# Side-chain swaps in a minibinder against a TIGR02646 family protein

A tyrosine, set at the end of a helical stretch between hydrophobic neighbors and an acidic loop, marks this site on a TIGR02646 family protein from Eubacteriales. An 89-residue minibinder was modelled against it. All structures and changes in binding described here were computed, and none was measured.

Target sequence: MIYIEKSEEPEFLSEFKRKNPDKTYDSEEFAHYRGILTDVLIKEQKGICAYCCGRIKKENVHNEHIEPRNPGKYVSKRSLDYSNLVASCNTIRTCGRKKENKYDSDKFVSPLEQECEKKFIYYGNGTIVGDEYTINLLNLNDYELREARRAVYQQLQHLDKETIKLVYMNEQDEEYQPYYNVIKWYVNG

Starting binder: SLFMRRLDRLARWVAPDLSDDTIDAFLDEFERYFNRIGIDFADEIEDFLIDLLVEFGWTDDQIDQFMKAYRHLLWNYVPDYDFYRRFRR

Structure prediction before any mutation:
Amino acid sequence: MIYIEKSEEPEFLSEFKRKNPDKTYDSEEFAHYRGILTDVLIKEQKGICAYCCGRIKKENVHNEHIEPRNPGKYVSKRSLDYSNLVASCNTIRTCGRKKENKYDSDKFVSPLEQECEKKFIYYGNGTIVGDEYTINLLNLNDYELREARRAVYQQLQHLDKETIKLVYMNEQDEEYQPYYNVIKWYVNG
Amino acid sequence: SLFMRRLDRLARWVAPDLSDDTIDAFLDEFERYFNRIGIDFADEIEDFLIDLLVEFGWTDDQIDQFMKAYRHLLWNYVPDYDFYRRFRR
């Protein structure tokens, strides 16, 4: 999990909310904008899933509400809050699809919180340890995710850390490598 | 492309003694070849790259350093499972 620093809210979203103060993400009037929002979130996250850091593209991604639209005890009023929106991969067994409406604001480690990166440790075998509630809720130790992170870790061992920084950790690059959380941990952690 | 920008940074870092014009000419020639031949020919591309580095005056130590990072960069550029298997050795 990597901290996502939110950019300014896109103008189309601000304008929609001004013109439609009683409408929500689920409103028919917003349907046209959902794909545009997705493109903005992918770019902001530099092409990686908010939760697993796997590669995301238009074909395998959805708009994810950190606070779900219906968390079970109430209806959220944050369905169009840009500060509550990320892009998550469509993998059924992990991430946003696994989380659904299961949310405890006191226990969940959000990628929108700067301190989120301190809550996880990445082992060379691909295992994540740390915040057990969030790891289990998102199923971040799913076999496929562990294997993908293990492969990245093994390849990083062939390069010195200065080369890894130069090649993969340039802030001006428009995309992160998949599993950038492992790369960043390897260099810094 | 992101791949070529990363390769540009790598080249200038490994061979800081070569002029910007030399590095630019090298990268332009490699990019044209890479785009023409296609990634399915990874071994041919690597051979061409080594020959090109020699032609542009890179030392043996610079070539070794550059190729180590290039192979890793290429591995991360291509999502093709078959390509990843070829470079896991």

Helix 1 of the binder lay against the target's Leu166, Val167 and acidic loop, while helix 4 faced the target's Gln155, Leu159 and that tyrosine, Tyr168. Each round swapped binder residues in the baseline, the best design up to that point.

## Round 1: L73I

The swap L73I, in helix 4, gave what was probably a better binder, as modelled. Leucine and isoleucine both rested against the target's Val167. The binder repositioned, losing the salt bridge from its Arg6 to target Asp173 and the contact of its Trp75 with target Gln155. The β-branched side chain may have fitted better, though the contacts did not explain the gain. L73I entered the baseline.

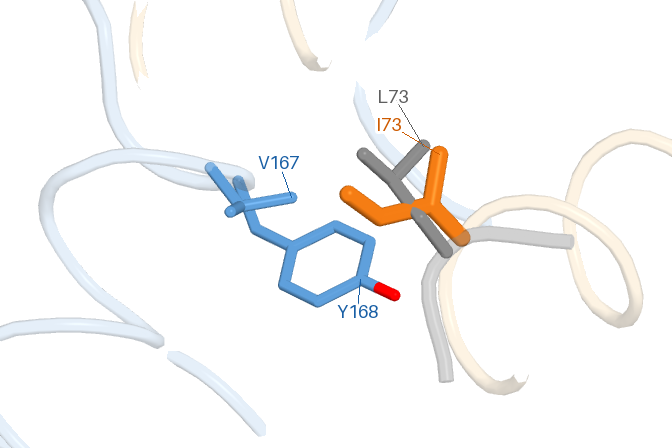
L73I beside target Val167 and Tyr168, with the old side chain gray, the new one orange and target residues blue. In every panel, a dashed line is a polar contact in that particular model; the text goes by what most predictions agree on, which may be fewer bonds.

## Round 2: R9T

After R9T, in helix 1, predicted binding fell far below the baseline. Arg9 had hydrogen-bonded to the backbone of target Leu166 and Val167, lain against Leu166 and Asn170, and formed a salt bridge with Asp173. With threonine, the binder could not be placed reliably. A short, neutral side chain presumably could not bridge the target's helix and acidic loop. Arg9 was retained.

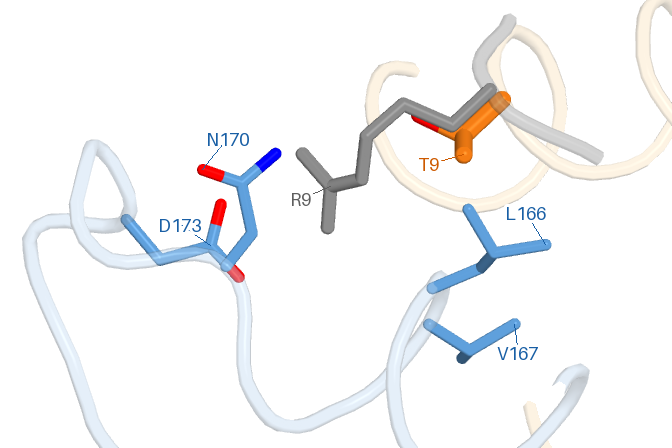
R9T with target Leu166, Val167, Asn170 and Asp173.

## Round 3: A69Y

With A69Y, in helix 4, modelled binding appeared diminished. Alanine had only grazed the target's Leu159 and Thr163, whereas tyrosine pressed against both and hydrogen-bonded to Asp160. The binder also moved, suggesting that the ring gained these contacts at the expense of the overall fit. The swap was discarded.

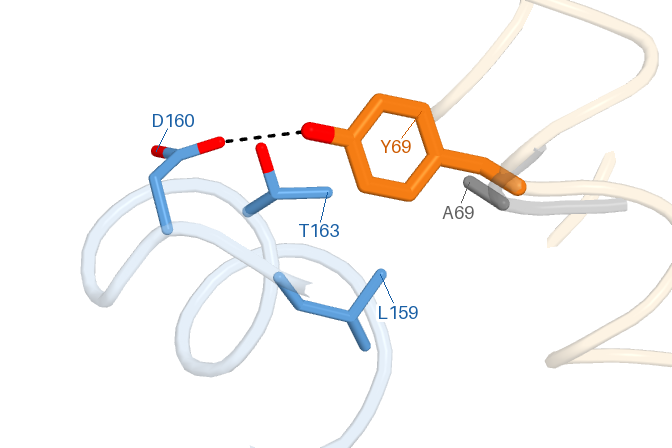
A69Y with target Leu159, Asp160 and Thr163.

## Round 4: H72S and D82Y

Together, H72S and D82Y in helix 4 were predicted to make a better binder. His72 had contacted target Gln155 and Leu159 and made a backbone hydrogen bond to Tyr168. Serine kept Leu159 and hydrogen-bonded to the Gln155 backbone. Asp82 had hydrogen-bonded to target Tyr179 and the Arg55 backbone, while Tyr82 found no lasting partner.

The binder settled differently, and its Trp75 regained target Gln155. The smaller serine may have eased helix 4 into place, but the swaps were not tested separately. Both were carried forward.

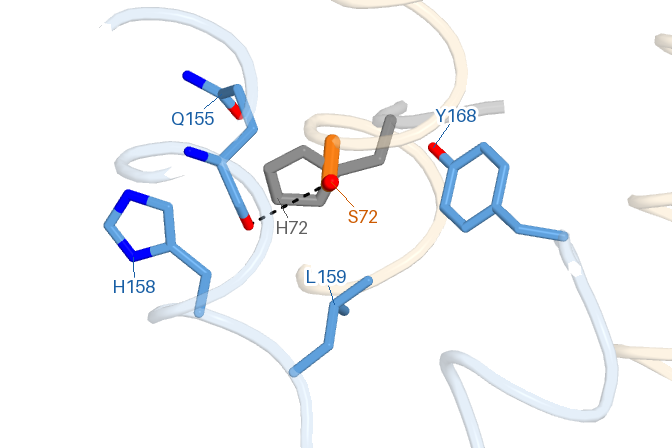
H72S with target Gln155, His158, Leu159 and Tyr168.

## Round 5: R6S and W75S

Pairing R6S in helix 1 with W75S in helix 4 sent predicted binding sharply downward. Arg6 had lain against target Val167 and Tyr168 and hydrogen-bonded to Gln177 and the Val167 backbone. Serine kept only the backbone bond. Ser75, like tryptophan, touched target Gln155.

New contacts from binder Arg5 to target Asp173 and binder Asp80 to target Arg55 did not compensate. Shortening either side chain could have been costly, and neither swap was kept.

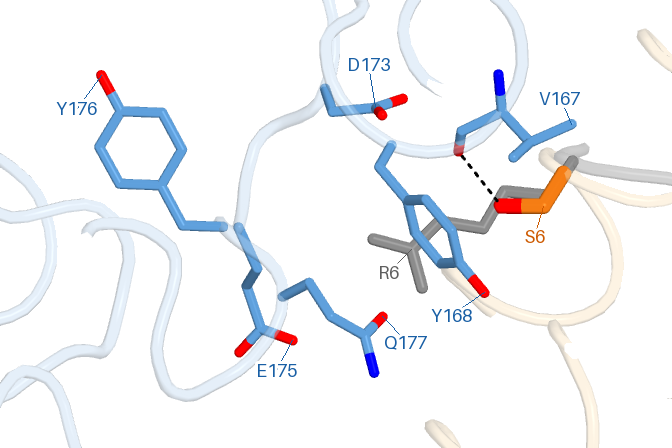
R6S with target Val167, Tyr168 and the loop spanning Asp173 to Gln177.

## Round 6: N76D and F87V

In the presence of N76D and F87V, both in helix 4, computed binding appeared weaker. Asn76 had touched target Gln155 and hydrogen-bonded to Tyr168 and, through its backbone, Gln177. Aspartate instead met Pro178 and formed a salt bridge with Arg55, but approached the like-charged Glu175. Val87 lost phenylalanine's contact with target Glu59.

As the binder moved, its Arg6 regained target Asp173 and its Ser72 left target Leu159. Charge repulsion and the missing ring were both plausible causes. The baseline stood.

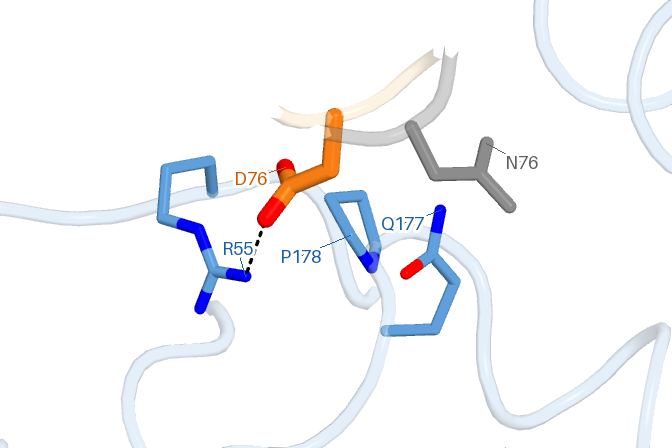
N76D with target Arg55, Gln177 and Pro178, the old binder superimposed on the new pose.

## Round 7: W13Y and Y84R

W13Y in helix 1 with Y84R in helix 4 was probably a neutral change in predicted binding. Either ring at position 13 rested on target Leu166. Tyr84 had hydrogen-bonded to target Arg55 and Glu175 and lain along Arg55 and Lys57, whereas arginine made no persistent contact. Binder Ser72 also lost target Leu159. These losses did not explain the level outcome, and the pair was not adopted.

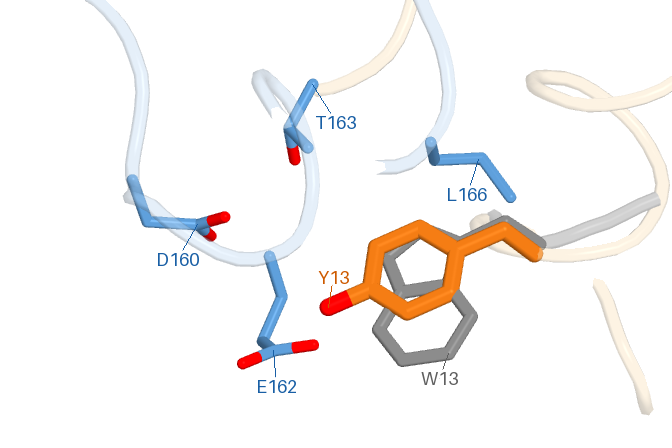
W13Y with target Asp160, Glu162, Thr163 and Leu166.

## Round 8: Y84R and F87Y

With Y84R and F87Y, both in helix 4, modelled binding moved upward. In place of tyrosine's side-chain hydrogen bonds, Arg84 now formed a salt bridge with target Glu175 and a backbone hydrogen bond to Lys57. It also lay against Arg55, despite their shared charge. Tyr87 extended phenylalanine's contact with target Glu59 to Lys57 and Asn60, and binder Trp75 reached target Ala151.

Given round 7, the arginine's engagement seemed to depend on context, perhaps on Tyr87 steadying the helix end against this polar loop. Both swaps joined the baseline.

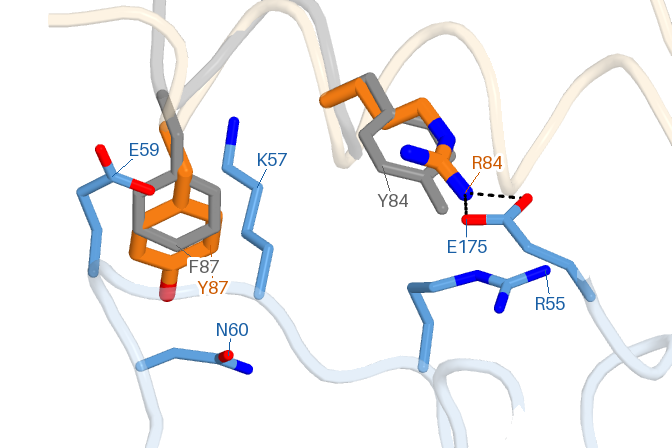
Y84R and F87Y with target Arg55, Lys57, Glu59, Asn60 and Glu175.

## Round 9: K68R and R88S

K68R in helix 4 and R88S in the following loop appeared to reduce predicted binding. Lysine and arginine at position 68 both brushed target His158 and Leu159, while Ser88 lost arginine's faint contact with target Lys57. Binder Phe83 left target Arg55, although like-charge encounters involving binder Asp80 and Arg84 also disappeared. These mixed changes offered no clear explanation, and both swaps were dropped.

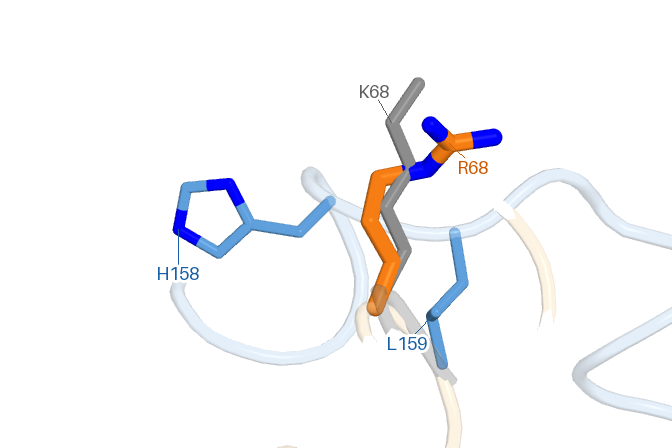
K68R with target His158 and Leu159.

## Round 10: W75Y and P79A

W75Y with P79A, both in helix 4, yielded what was probably a better binder in the model. Tyr75 kept tryptophan's contact with target Gln155 but gave up Ala151. Neither residue at position 79 held on to the target. Binder Asp80 gained target Pro178, while binder Ser72 and Ile73 lost hydrogen bonds to target Tyr168.

Alanine suits helices better than proline and may have steadied this segment, though its effect was not isolated. Both swaps were kept.

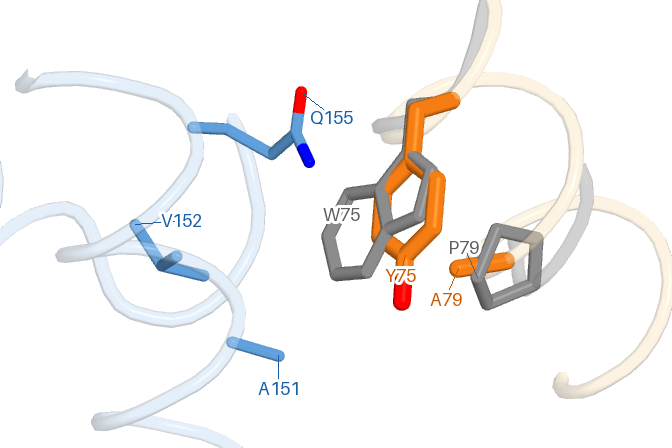
W75Y and P79A with target Ala151, Val152 and Gln155.

## Round 11: R6K and S72L

Following R6K in helix 1 and S72L in helix 4, computed binding dropped steeply. Lys6 kept target Val167 and Gln177 but lost Tyr168 and the Val167 backbone bond. Leu72 exchanged serine's Gln155 backbone bond and Leu159 contact for packing against target Gln155, Leu156 and Tyr168.

Binder Leu10 and Trp13 gained contacts, but Tyr75, Asn76 and Asp80 lost their respective links to target Gln155, Tyr168 and Pro178. Leucine may have crowded helix 4, and lysine lacked arginine's broad hydrogen-bonding head. Neither was retained.

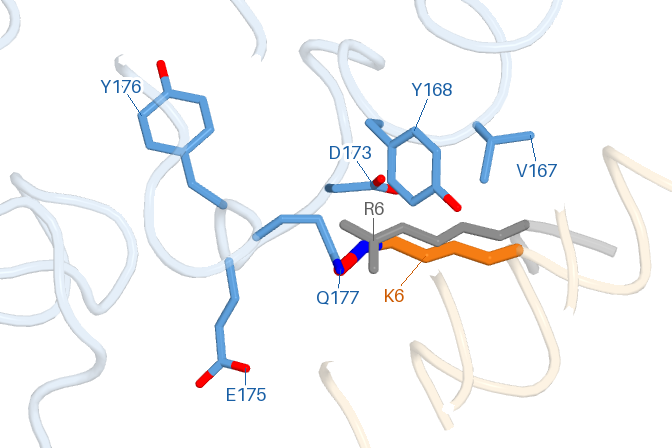
R6K with target Val167, Tyr168 and the loop spanning Asp173 to Gln177.

## Round 12: L2K and R84Y

With L2K in helix 1 and R84Y in helix 4, predicted binding appeared greatly diminished. Leu2 had rested on target Asp173. Lysine instead paired with Glu175, close to the like-charged Arg55. Tyr84 contacted target Arg55 and Lys57 but lacked arginine's salt bridge to Glu175.

Binder Ser72 regained hydrogen bonds to target Tyr168, while binder Arg5 lost its salt bridge to target Glu174. Rearranged charge pairing along the acidic loop may have been responsible. The baseline was unchanged.

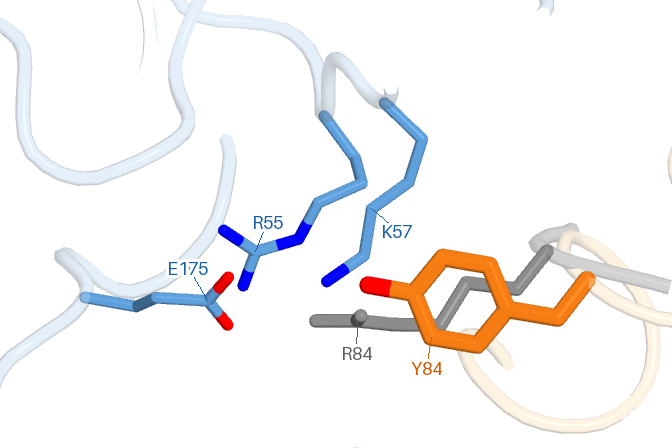
R84Y with target Arg55, Lys57 and Glu175.

## Round 13: D61E

D61E, in helix 4, was probably neutral for modelled binding. Neither aspartate nor glutamate engaged the target, consistent with little effect from lengthening an acid away from the interface. Asp61 stayed.

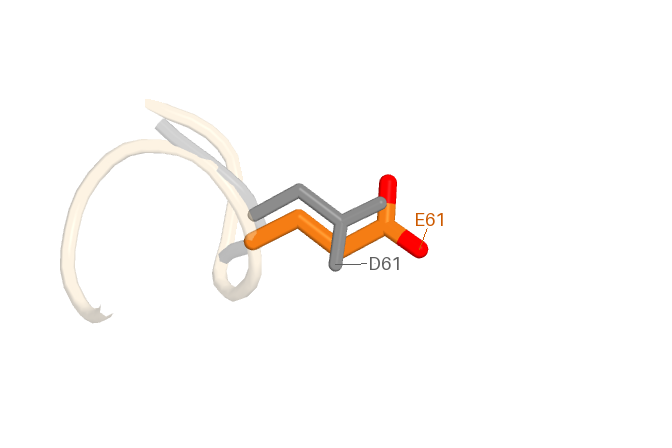
D61E, with no target residue near enough to be drawn.

## Round 14: R9Y and R84K

R9Y in helix 1 and R84K in helix 4 drove predicted binding far downward. Tyr9 still lay against target Leu166 and Asn170 and hydrogen-bonded to Gln172, but lost arginine's bonds to the target backbone and its Asp173 salt bridge. Lys84 contacted target Lys57 but lost Arg55 and Glu175.

Binder Arg5 also lost target Glu174, amid mixed changes elsewhere. Alongside round 2, this suggested that bulk could not replace the polar bonds of Arg9, though R84K may have contributed. Both swaps were discarded.

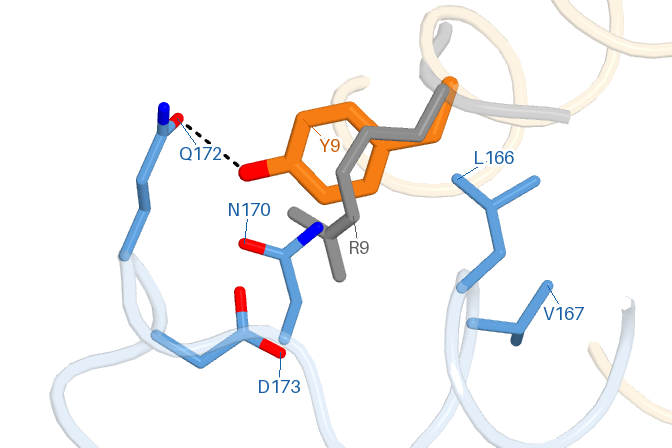
R9Y with target Leu166, Val167, Asn170, Gln172 and Asp173.

## Round 15: R6K and F83R

In the presence of R6K in helix 1 and F83R in helix 4, computed binding appeared reduced. Lys6 again lost target Tyr168 and the Val167 backbone bond. Phe83 had lain against target Arg55, whereas arginine, perhaps repelled by it, only skimmed Ala148 and Tyr179. Binder Ser72 and Ile73 recovered hydrogen bonds to target Tyr168 without offsetting the decline. Neither swap was kept.

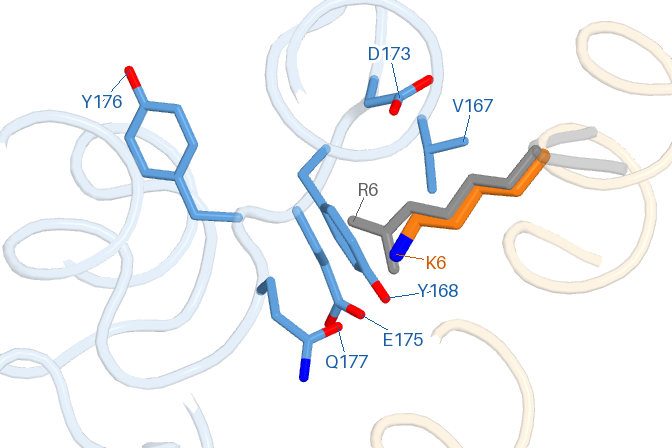
R6K beside target Val167, Tyr168 and the Asp173 to Gln177 loop.

## The best design and what the target favored

The round 10 design was best overall, carrying H72S, L73I, W75Y, P79A, D82Y, Y84R and F87Y. It was predicted to bind far better than the start, with a confidently modelled interface.

Final binder: SLFMRRLDRLARWVAPDLSDDTIDAFLDEFERYFNRIGIDFADEIEDFLIDLLVEFGWTDDQIDQFMKAYRSILYNYVADYYFRRRYRR

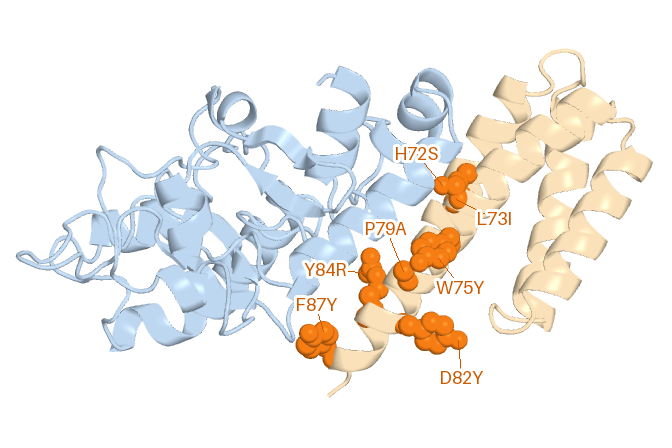
The final complex, with the target pale blue, the binder pale orange and side chains that differ from the start as orange spheres.

On binder helix 1, the predictions favored arginine at position 9, joining the target's Leu166 and Val167 backbone to Asp173. They also favored arginine at position 6, reaching target Val167, Tyr168 and Gln177, although it was only replaced in paired swaps. Binder Arg5 paired with target Glu174, and an aromatic ring at position 13 covered target Leu166.

On helix 4, they favored a small Ala69 and Ser72 near target Leu159, Ile73 against target Val167, Tyr75 against target Gln155 and a neutral Asn76 bonded to target Tyr168. Further along, the preferred combination had alanine at 79, rings at 83 and 87 against the target's Arg55 to Asn60 loop, and Arg84 paired with target Glu175. Most of these preferences came from paired swaps and were correspondingly less certain.

The predictions disfavored designs that replaced Arg6 or Arg9, added bulk at 69 or 72, placed an acid at 76 or removed the ring at 83 or 87. Extra contacts, including hydrogen bonds to target Tyr168, did not by themselves signal stronger predicted binding.